Designing a minibinder against a bacterial esterase

Target esterase: MLFLHGAGERGSELDLAATHGPPKLADAGHEFPFVLVTPQCSASSQWVAELSTLSGLIDEVVATHRIDPTRVSVTGLSMGGYGTWSLAVRYPDRFAAIAPICGGMWLQSAAPLRRVPVWTFHGDADDVVPISATEQIVSELRSVGADVRFTRYAGVGHDSWTETYENPEVYDWLLSPRHGR

Starting minibinder, 73 residues: MKRSAWETLRLPGGITVRIRETQITPRSLRLEVEIRRGDDRIFYQRLQLYGNPATIRAIARRYRRFVVSFARR

Predicted structure:
């Protein structure tokens, strides 16, 4: 599983990259049944500018021959939600499933995700990234017959990743061998 | 936690590659990579790996070889 952190965790301090989500749980002693890869975005960049670098990292992970290349997933929050959407649009054949959280896409069609299973999450009170950013993508995906699941959190602001990553069903869903392509 | 020292490779053209691999726990590994041309940092990456000890070590070993190969270009 590739995890993409938010904008606040950029920099050269690696502990920031574990502030939220799966690496936070792993640092607290949770053992996942998968390999978790948590790159850190540089302070002067953003994930949508790093897509080829992230693709190269996945290539090296797969080339170990210790990872099932048909079971690679990506998830991320906020800036990492944007990164998750854009990475999968650029490399739709790489991912068995994606879980973008409170993200969006800039001037980009979601049509390449037609065969990529998606479970996306957003708080309806999010003042940083409006829920309409996810709603527009979900609407486009449904119009092309994509496999998309959308969880709306009523009254939740820009922290919908907290509830999402505490939900064990999310990890079970991302790892399911029965995902359609 | 086992602390590791920086490993330094000096390459033609004033290229220096610095790599630090730190075993945080039996199931977690930190990798830090830097490429310089003279005094200019031209590449920097940090990542943390969690999972099976043999698998995360294999990932780290492949990625460091990839970075060295990239730096030689």
């Amino acid at each position: 599983m590739l995890f993409l952190h938010g904008a606040g965790e950029r920099g050269s301090e690696l502990d920031l990259a574990a502030t939220h989500g799966p690496p936070k749980l792993a640092d607290a002693g949770h053992e996942f049944p998968f390999v978790l890869v948590t790159p850190q975005c540089s302070a002067s960049s953003q994930w949508v500018a790093e897509l080829s670098t992230l693709s190269g990292l996945i290539d090296e992970v797969v080339a170990t021959h210790r990872i099932d290349p048909t079971r690679v997933s990506v998830t991320g929050l906020s800036m990492g939600g944007y990164g998750t959407w854009s990475l999968a649009v650029r490399y739709p054949d790489r991912f068995a499933a994606i879980a973008p959280i409170c993200g969006g896409m800039w001037l980009q069609s979601a049509a390449p995700l037609r065969r990529v299973p998606v479970w996306t999450f957003h708080g309806d009170a999010d003042d940083v990234v409006p829920i309409s950013a996810t709603e527009q993508i979900v609407s486009e995906l449904r119009s092309v017959g994509a496999d998309v699941r959308f969880t709306r959190y009523a009254g939740v602001g820009h922290d919908s990743w907290t509830e999402t990553y505490e939900n064990p069903e999310v990890y079970d869903w991302l790892l399911s061998p029965r995902h359609g392509r | 936690m086992k602390r590791s020292a920086w490993e330094t490779l000096r390459l033609p053209g004033g290229i220096t590659v610095r790599i630090r691999e730190t075993q945080i726990t039996p199931r977690s590994l930190r990798l830090e990579v830097e490429i310089r041309r003279g005094d200019d940092r031209i590449f920097y990456q940090r990542l943390q790996l969690y999972g099976n000890p043999a698998t995360i070590r294999a990932i780290a070993r492949r990625y460091r070889r990839f970075v060295v190969s990239f730096a030689r270009r």

All structures and binding outcomes here are computed predictions, and none has been measured.

Round 1. The Q45M+L47Q+R62Q mutation is predicted to compromise affinity for the target. In the starting design, our first baseline, Gln45 and Leu47 lie on the binder's fourth strand. Gln45 hydrogen-bonds to the backbone of target Gln40, and Leu47 rests against target Pro39 and Leu57. The variant docks differently, with Met45 taking that nonpolar patch and Gln47 moving to target Val37 and His65. On the binder's helix, Gln62 cannot keep the salt bridge from Arg62 to target Glu60. No single replacement can be blamed, and the baseline stays.

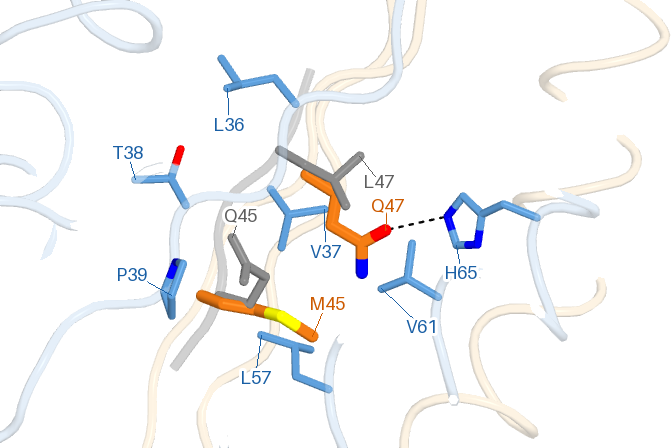
L47Q and Q45M near target Val37, Pro39, Leu57 and His65, with the old binder laid onto the new pose, old side chains gray, new ones orange and target residues blue. Only one of the repeated predictions is pictured each time, with dashes for its possible hydrogen bonds; a bond that most other predictions lack is treated as absent in the text.

Round 2. For R30S+Q48E+L49I, the computed result is weaker binding. Ser30, on the binder's third strand, still touches target Leu14. On the fourth, Glu48 keeps the backbone pairing with target Thr38 but brings a negative charge near target Asp27, while Ile49 only grazes the target Val37 that Leu49 sat against. Repulsion and looser packing are both plausible causes.

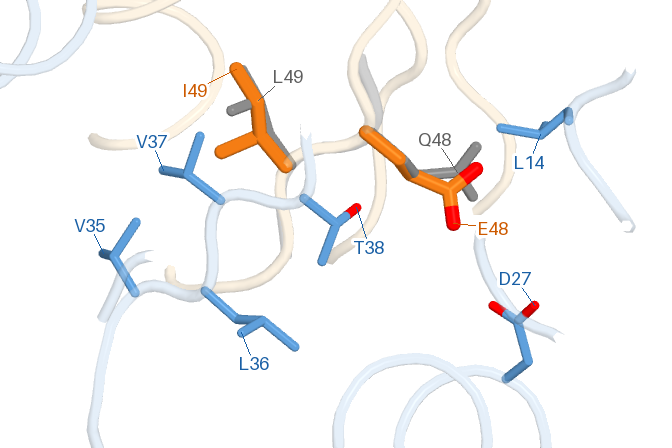
Q48E and L49I with target Leu14, Asp27 and Val35 through Thr38.

Round 3. The predicted effect of Q45K on binding is about neutral. The binder gives up its hydrogen bond to the backbone of target Gln40, and the lysine forms a salt bridge with target Glu50. One polar contact seems to substitute for another, so the baseline keeps Gln45.

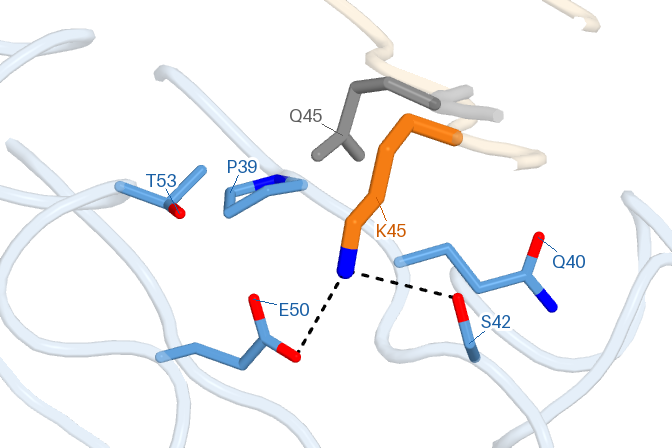
Q45K with target Pro39, Gln40, Ser42, Glu50 and Thr53.

Round 4. With R30Q+R46Q+L47N, the binder is expected to bind less tightly. Its Gln30 still meets target Leu14. On the fourth strand, Gln46 loses the arginine's contacts with target Ser12, keeps the backbone pairing with target Gln40 and adds a hydrogen bond to that residue. Asn47 touches target Pro39 but no longer reaches Leu57. A short polar side chain probably covers this nonpolar patch poorly, although the replacements are not tested separately.

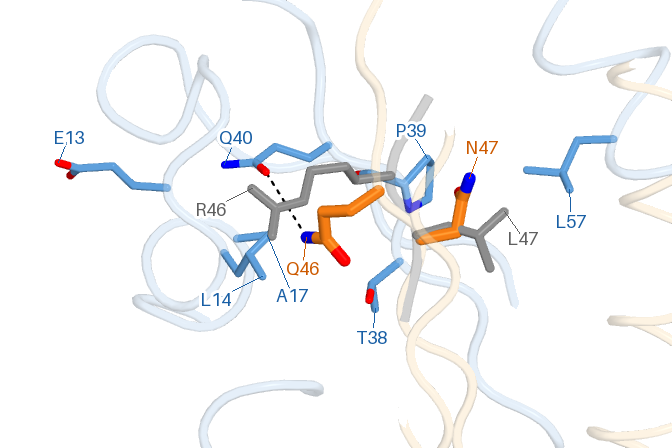
R46Q and L47N with target Leu14, Pro39, Gln40 and Leu57.

Round 5. For the I56M variant, predicted binding deteriorates sharply. Ile56, on the binder's helix, only brushes target Val35, and methionine makes no lasting contact with the target. The contacts do not explain so large a loss. The branched isoleucine may help hold the binder's own helix in place.

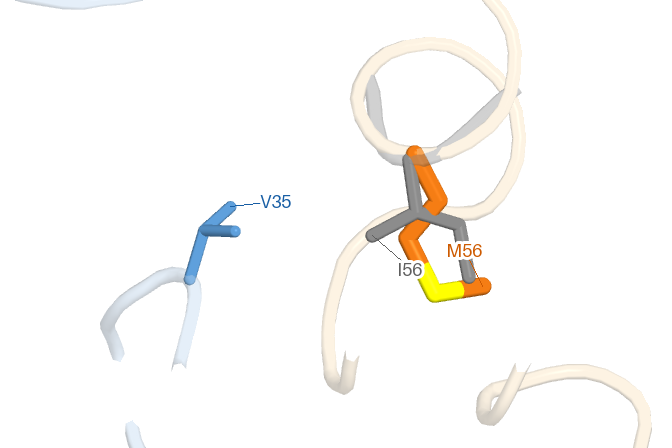
I56M beside target Val35.

Round 6. In the model, Y50W renders the binder less sticky toward the target. Tyr50, on the binder's fourth strand, nestles among target Pro23, Ala26, Asp27, Leu36 and Thr38, and hydrogen-bonds to Asp27. Tryptophan keeps most of the packing and the backbone pairing with Leu36, but loses Asp27. Elsewhere, binder Arg27 loses its salt bridge to target Glu31, and binder Gln45 its bond to target Gln40. The site appears to suit a smaller ring carrying a hydroxyl.

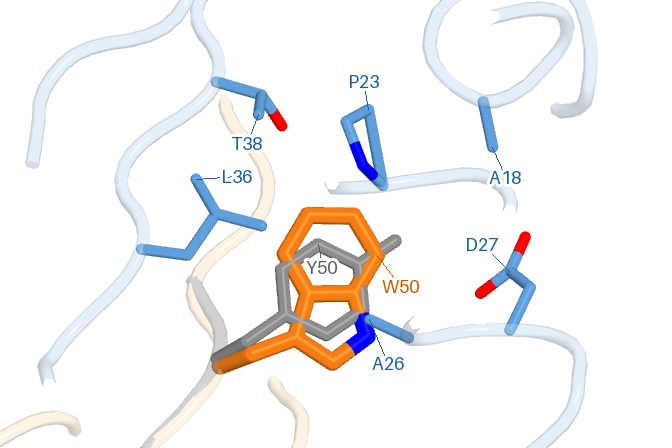
Y50W among target Ala18, Pro23, Ala26, Asp27, Leu36 and Thr38.

Round 7. The A54D mutation is predicted to leave affinity essentially intact. Ala54, on the binder's helix, is only marginally in contact with target Arg66, and so is aspartate. The opposite charges form no salt bridge, perhaps because the side chain is too short. The baseline keeps alanine.

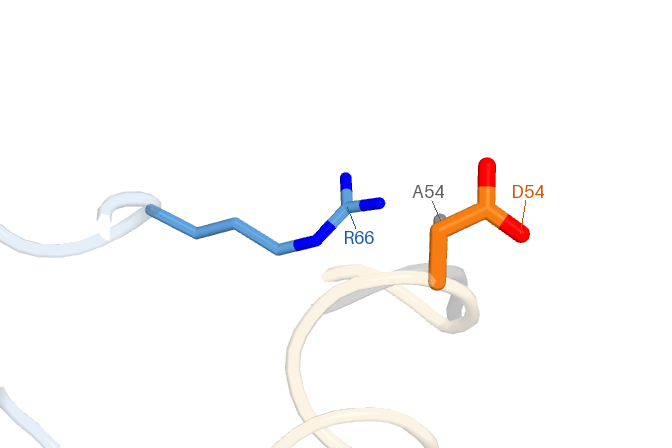
A54D beside target Arg66.

Round 8. The calculation for Q48Y gives weaker binding. Binder Gln48 pairs through its backbone with target Thr38. In the variant the pose changes, and Tyr48 pairs with target Leu36, lies against Pro23 and Ala26, and hydrogen-bonds to Asp27. These are the contacts of binder Tyr50 in the baseline, which suggests that the strand slips by two residues. A second tyrosine may compete for the same site and pull the rest of the interface out of register.

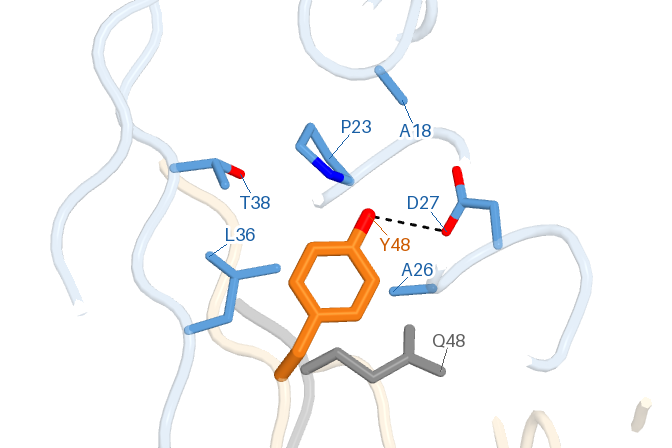
Q48Y with target Pro23, Ala26, Asp27, Leu36 and Thr38, the old binder laid onto the new pose.

Round 9. R3K is computed to be roughly neutral for binding. The position lies in a loop at the binder's N-terminus, where neither side chain has a lasting contact with the target, and the charge is conserved. The baseline keeps Arg3.

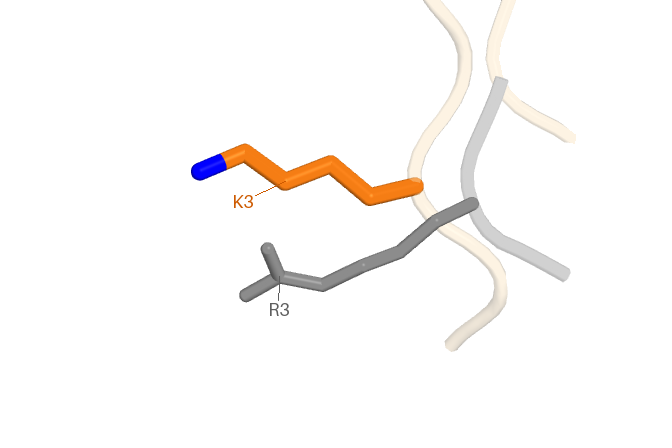
R3K, with no target residue close enough to be drawn.

Round 10. With R46H, the binder is expected to bind much more tightly. Its Arg46 reached toward target Ser12. Histidine gives that up, keeps the contact with target Leu14 and the backbone pairing with target Gln40, and now also packs against Gln40 and makes a further hydrogen bond to it. On the neighboring binder strand, Arg30 gains a salt bridge to target Asp15 and Glu32 meets Leu14, while binder Tyr44 and Tyr50 lose touch with target Ser12 and Thr38, respectively. The compact ring may let this part of the sheet settle closer. Gln46 made similar contacts in round 4 with no predicted gain, though other replacements accompanied it. R46H is carried forward as the new baseline.

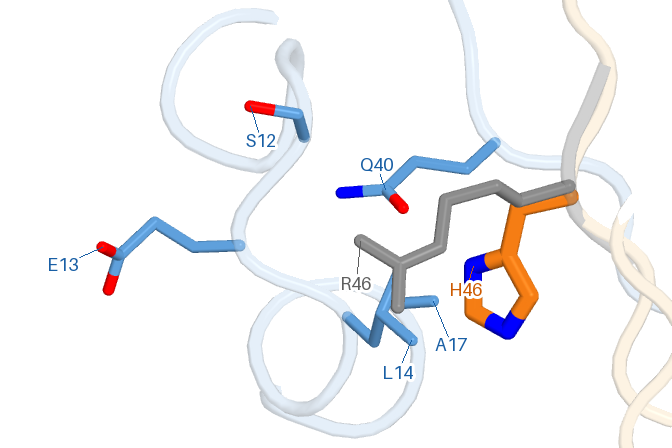
R46H with target Ser12, Glu13, Leu14, Ala17 and Gln40.

Round 11. For the H46V variant, binding probably weakens relative to the new baseline. Valine still packs against target Leu14 and Gln40 and preserves the backbone pairing, but its side chain cannot hydrogen-bond. With a few small shifts elsewhere, the main local change is the loss of the extra bond to Gln40, so histidine's polarity likely matters as well as its size.

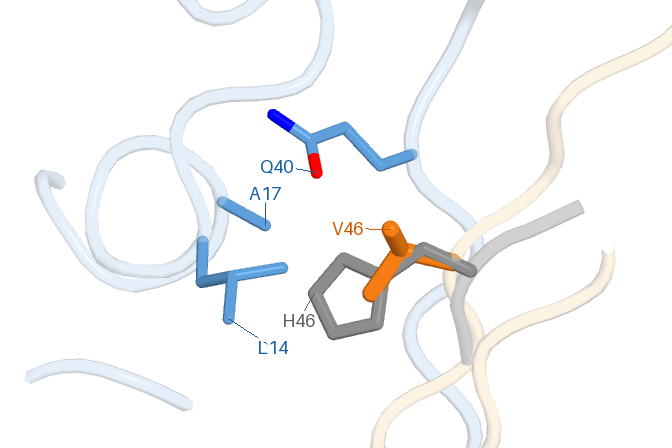
H46V with target Leu14, Ala17 and Gln40.

Round 12. In this round, R27H+R30Q+R62E makes the binder less sticky toward the target, as modelled. Each replacement removes a binder salt bridge: from loop residue Arg27 to target Glu31, from strand residue Arg30 to target Asp15, and from helix residue Arg62 to target Glu60. Glu62 also sets a like charge beside Glu60. The individual costs are unknown, but together they suggest that this acidic surface prefers positive partners.

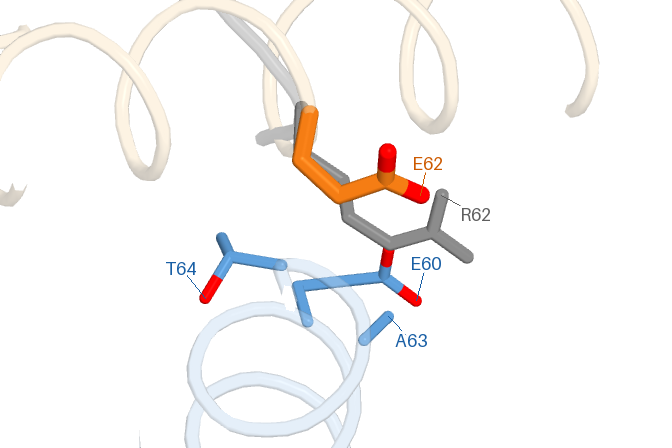
R62E with target Glu60, Ala63 and Thr64.

Round 13. The Y63K mutation is predicted to compromise affinity severely. Tyr63, on the binder's helix, lies against Leu57 and Glu60 of a target helix. Lysine holds on to neither, despite the acid nearby, and binder His46 also loses its packing and extra hydrogen bond with target Gln40. A broad ring covering Leu57 seems to offer something that a flexible positive side chain cannot.

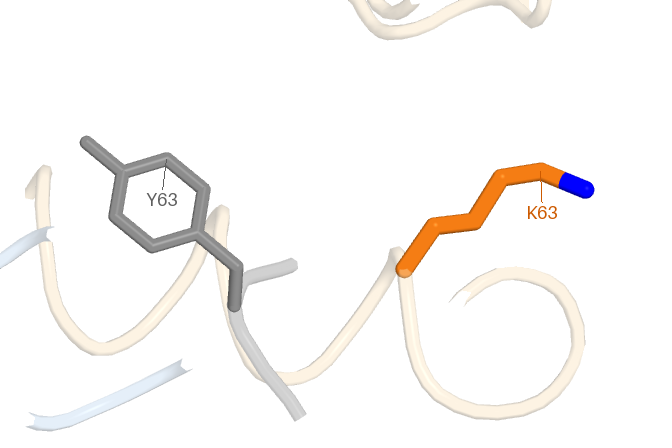
Y63K with the old binder laid onto the new pose and no target residue near enough to be drawn.

Round 14. For H46L+T55I+I56Q, the computed result is far weaker binding. Like valine, binder Leu46 keeps the packing and backbone pairing but lacks the extra hydrogen bond to target Gln40. On the binder's helix, Ile55 touches target Val35, Arg66 and Ile67 just as threonine did, while Gln56 loses the light contact with Val35. Rounds 5 and 11 make positions 56 and 46 the likelier sources of the loss, but do not clear T55I.

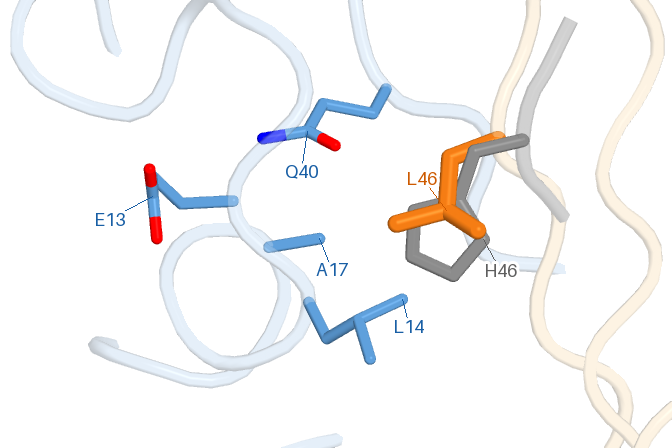
H46L with target Glu13, Leu14, Ala17 and Gln40.

Round 15. The predicted effect of E32D+L47P+L49Q is strongly unfavorable for binding. The pose changes, and binder positions 47 and 49 lose their hold on target Pro39, Leu57 and Val37. Proline lacks a backbone NH and tends to distort a strand, while glutamine is a poor stand-in for leucine on a nonpolar surface. Binder Asp32 still touches target Leu14 but lies close to the like-charged Asp15. Any of these could contribute.

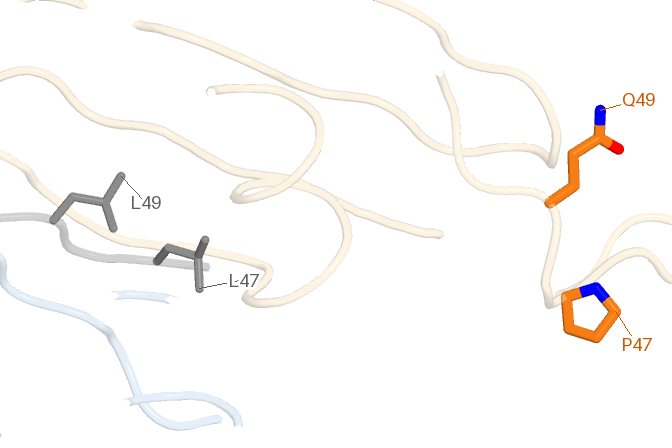
L47P and L49Q with the old binder laid onto the new pose and no target residue within drawing range.

Round 16. With T25R+F66R+F70L, the binder is expected to bind more tightly. Thr25, on its second strand, had no regular contact with the target, whereas Arg25 forms a salt bridge with target Asp27. On the binder's helix, Phe66 merely leaned on target Glu60. Its arginine replacement pairs with that charge and also touches target Gly56, although binder Tyr63 loses contact with Glu60. Position 70 stays off the interface with either residue. The new salt bridges are the likely source of the gain, but no replacement is isolated, and all three enter the baseline.

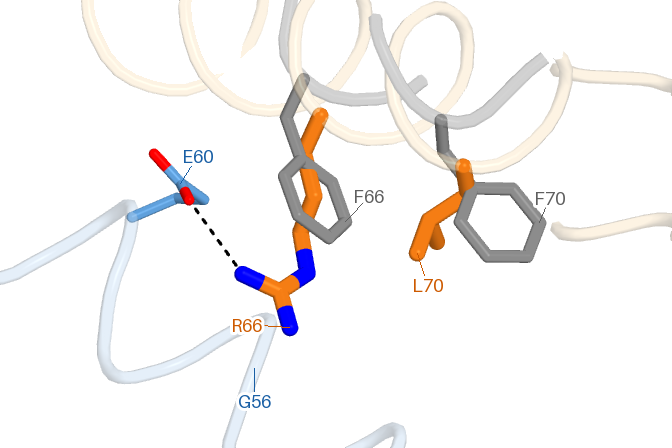
F66R and F70L with target Gly56 and Glu60.

Round 17. For the A54E variant, predicted binding remains about the same. Glutamate, longer than the aspartate of round 7, does reach from the binder's helix to form a salt bridge with target Arg66. A charge pair exposed to water may barely repay the cost of desolvating and ordering its side chains. The baseline keeps Ala54.

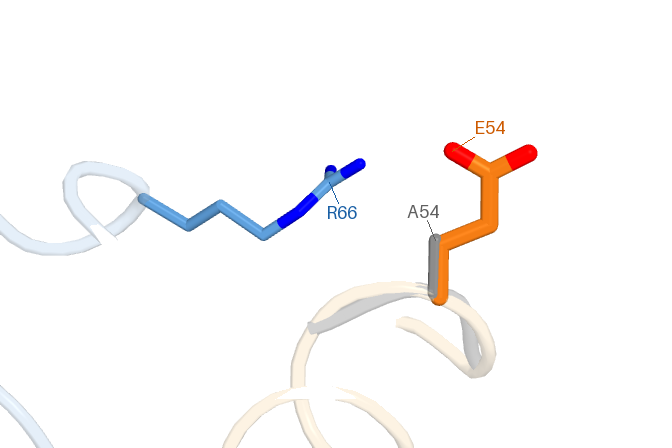
A54E with target Arg66.

Round 18. In the model, T8I+N52D+A54E leaves the binder less sticky toward the target. Binder Glu54 again pairs with target Arg66. Position 8, on the binder's first strand, remains away from the target, and loop residue 52 goes from no contact to grazing target Val35 and Arg66. Since A54E alone is about neutral, the loss probably involves T8I or N52D, though the contacts do not show how. The baseline stays.

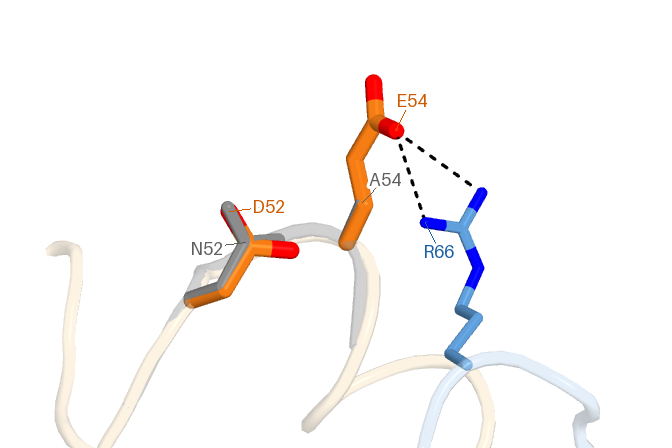
A54E and N52D with target Arg66.

The best design overall is the baseline from round 16, which carries T25R+R46H+F66R+F70L. It has a confidently modelled interface and is predicted to bind far better than the start.

Final minibinder: MKRSAWETLRLPGGITVRIRETQIRPRSLRLEVEIRRGDDRIFYQHLQLYGNPATIRAIARRYRRRVVSLARR

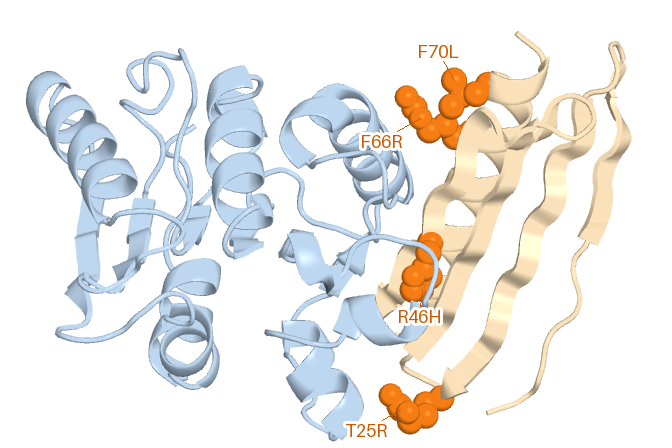
The whole final complex, with the target pale blue, the binder pale orange and the side chains that differ from the start as orange spheres.

The predictions favor a binder whose strand pairs with the target's backbone at Leu36, Thr38 and Gln40, through binder positions 50, 48 and 46. Histidine is the best residue tried at 46, where it is compact and can hydrogen-bond to target Gln40. Tyrosine suits 50, packing by target Pro23 and Ala26 and bonding to Asp27, and a neutral glutamine serves at 48. Between them, the favored designs keep leucines at 47 and 49 to cover target Pro39, Leu57 and Val37. On the binder's helix, Tyr63 also covers target Leu57, and Thr55, Ala58 and Ile59 complete the packing. Binder Ile56 appears important despite its slight contact.

Around this core, the predictions favor arginines facing the target's acids: binder positions 25, 27 and 30 toward Asp27, Glu31 and Asp15, and positions 62 and 66 toward Glu60. That evidence comes from combined replacements, and salt bridges introduced singly at binder positions 45 and 54 bring no predicted gain. The models argue against placing acids near the target's acids, polar residues or proline at binder positions 47 and 49, and purely nonpolar side chains at 46. They also disfavor a second tyrosine at 48, tryptophan at 50, methionine at 56 and lysine at 63.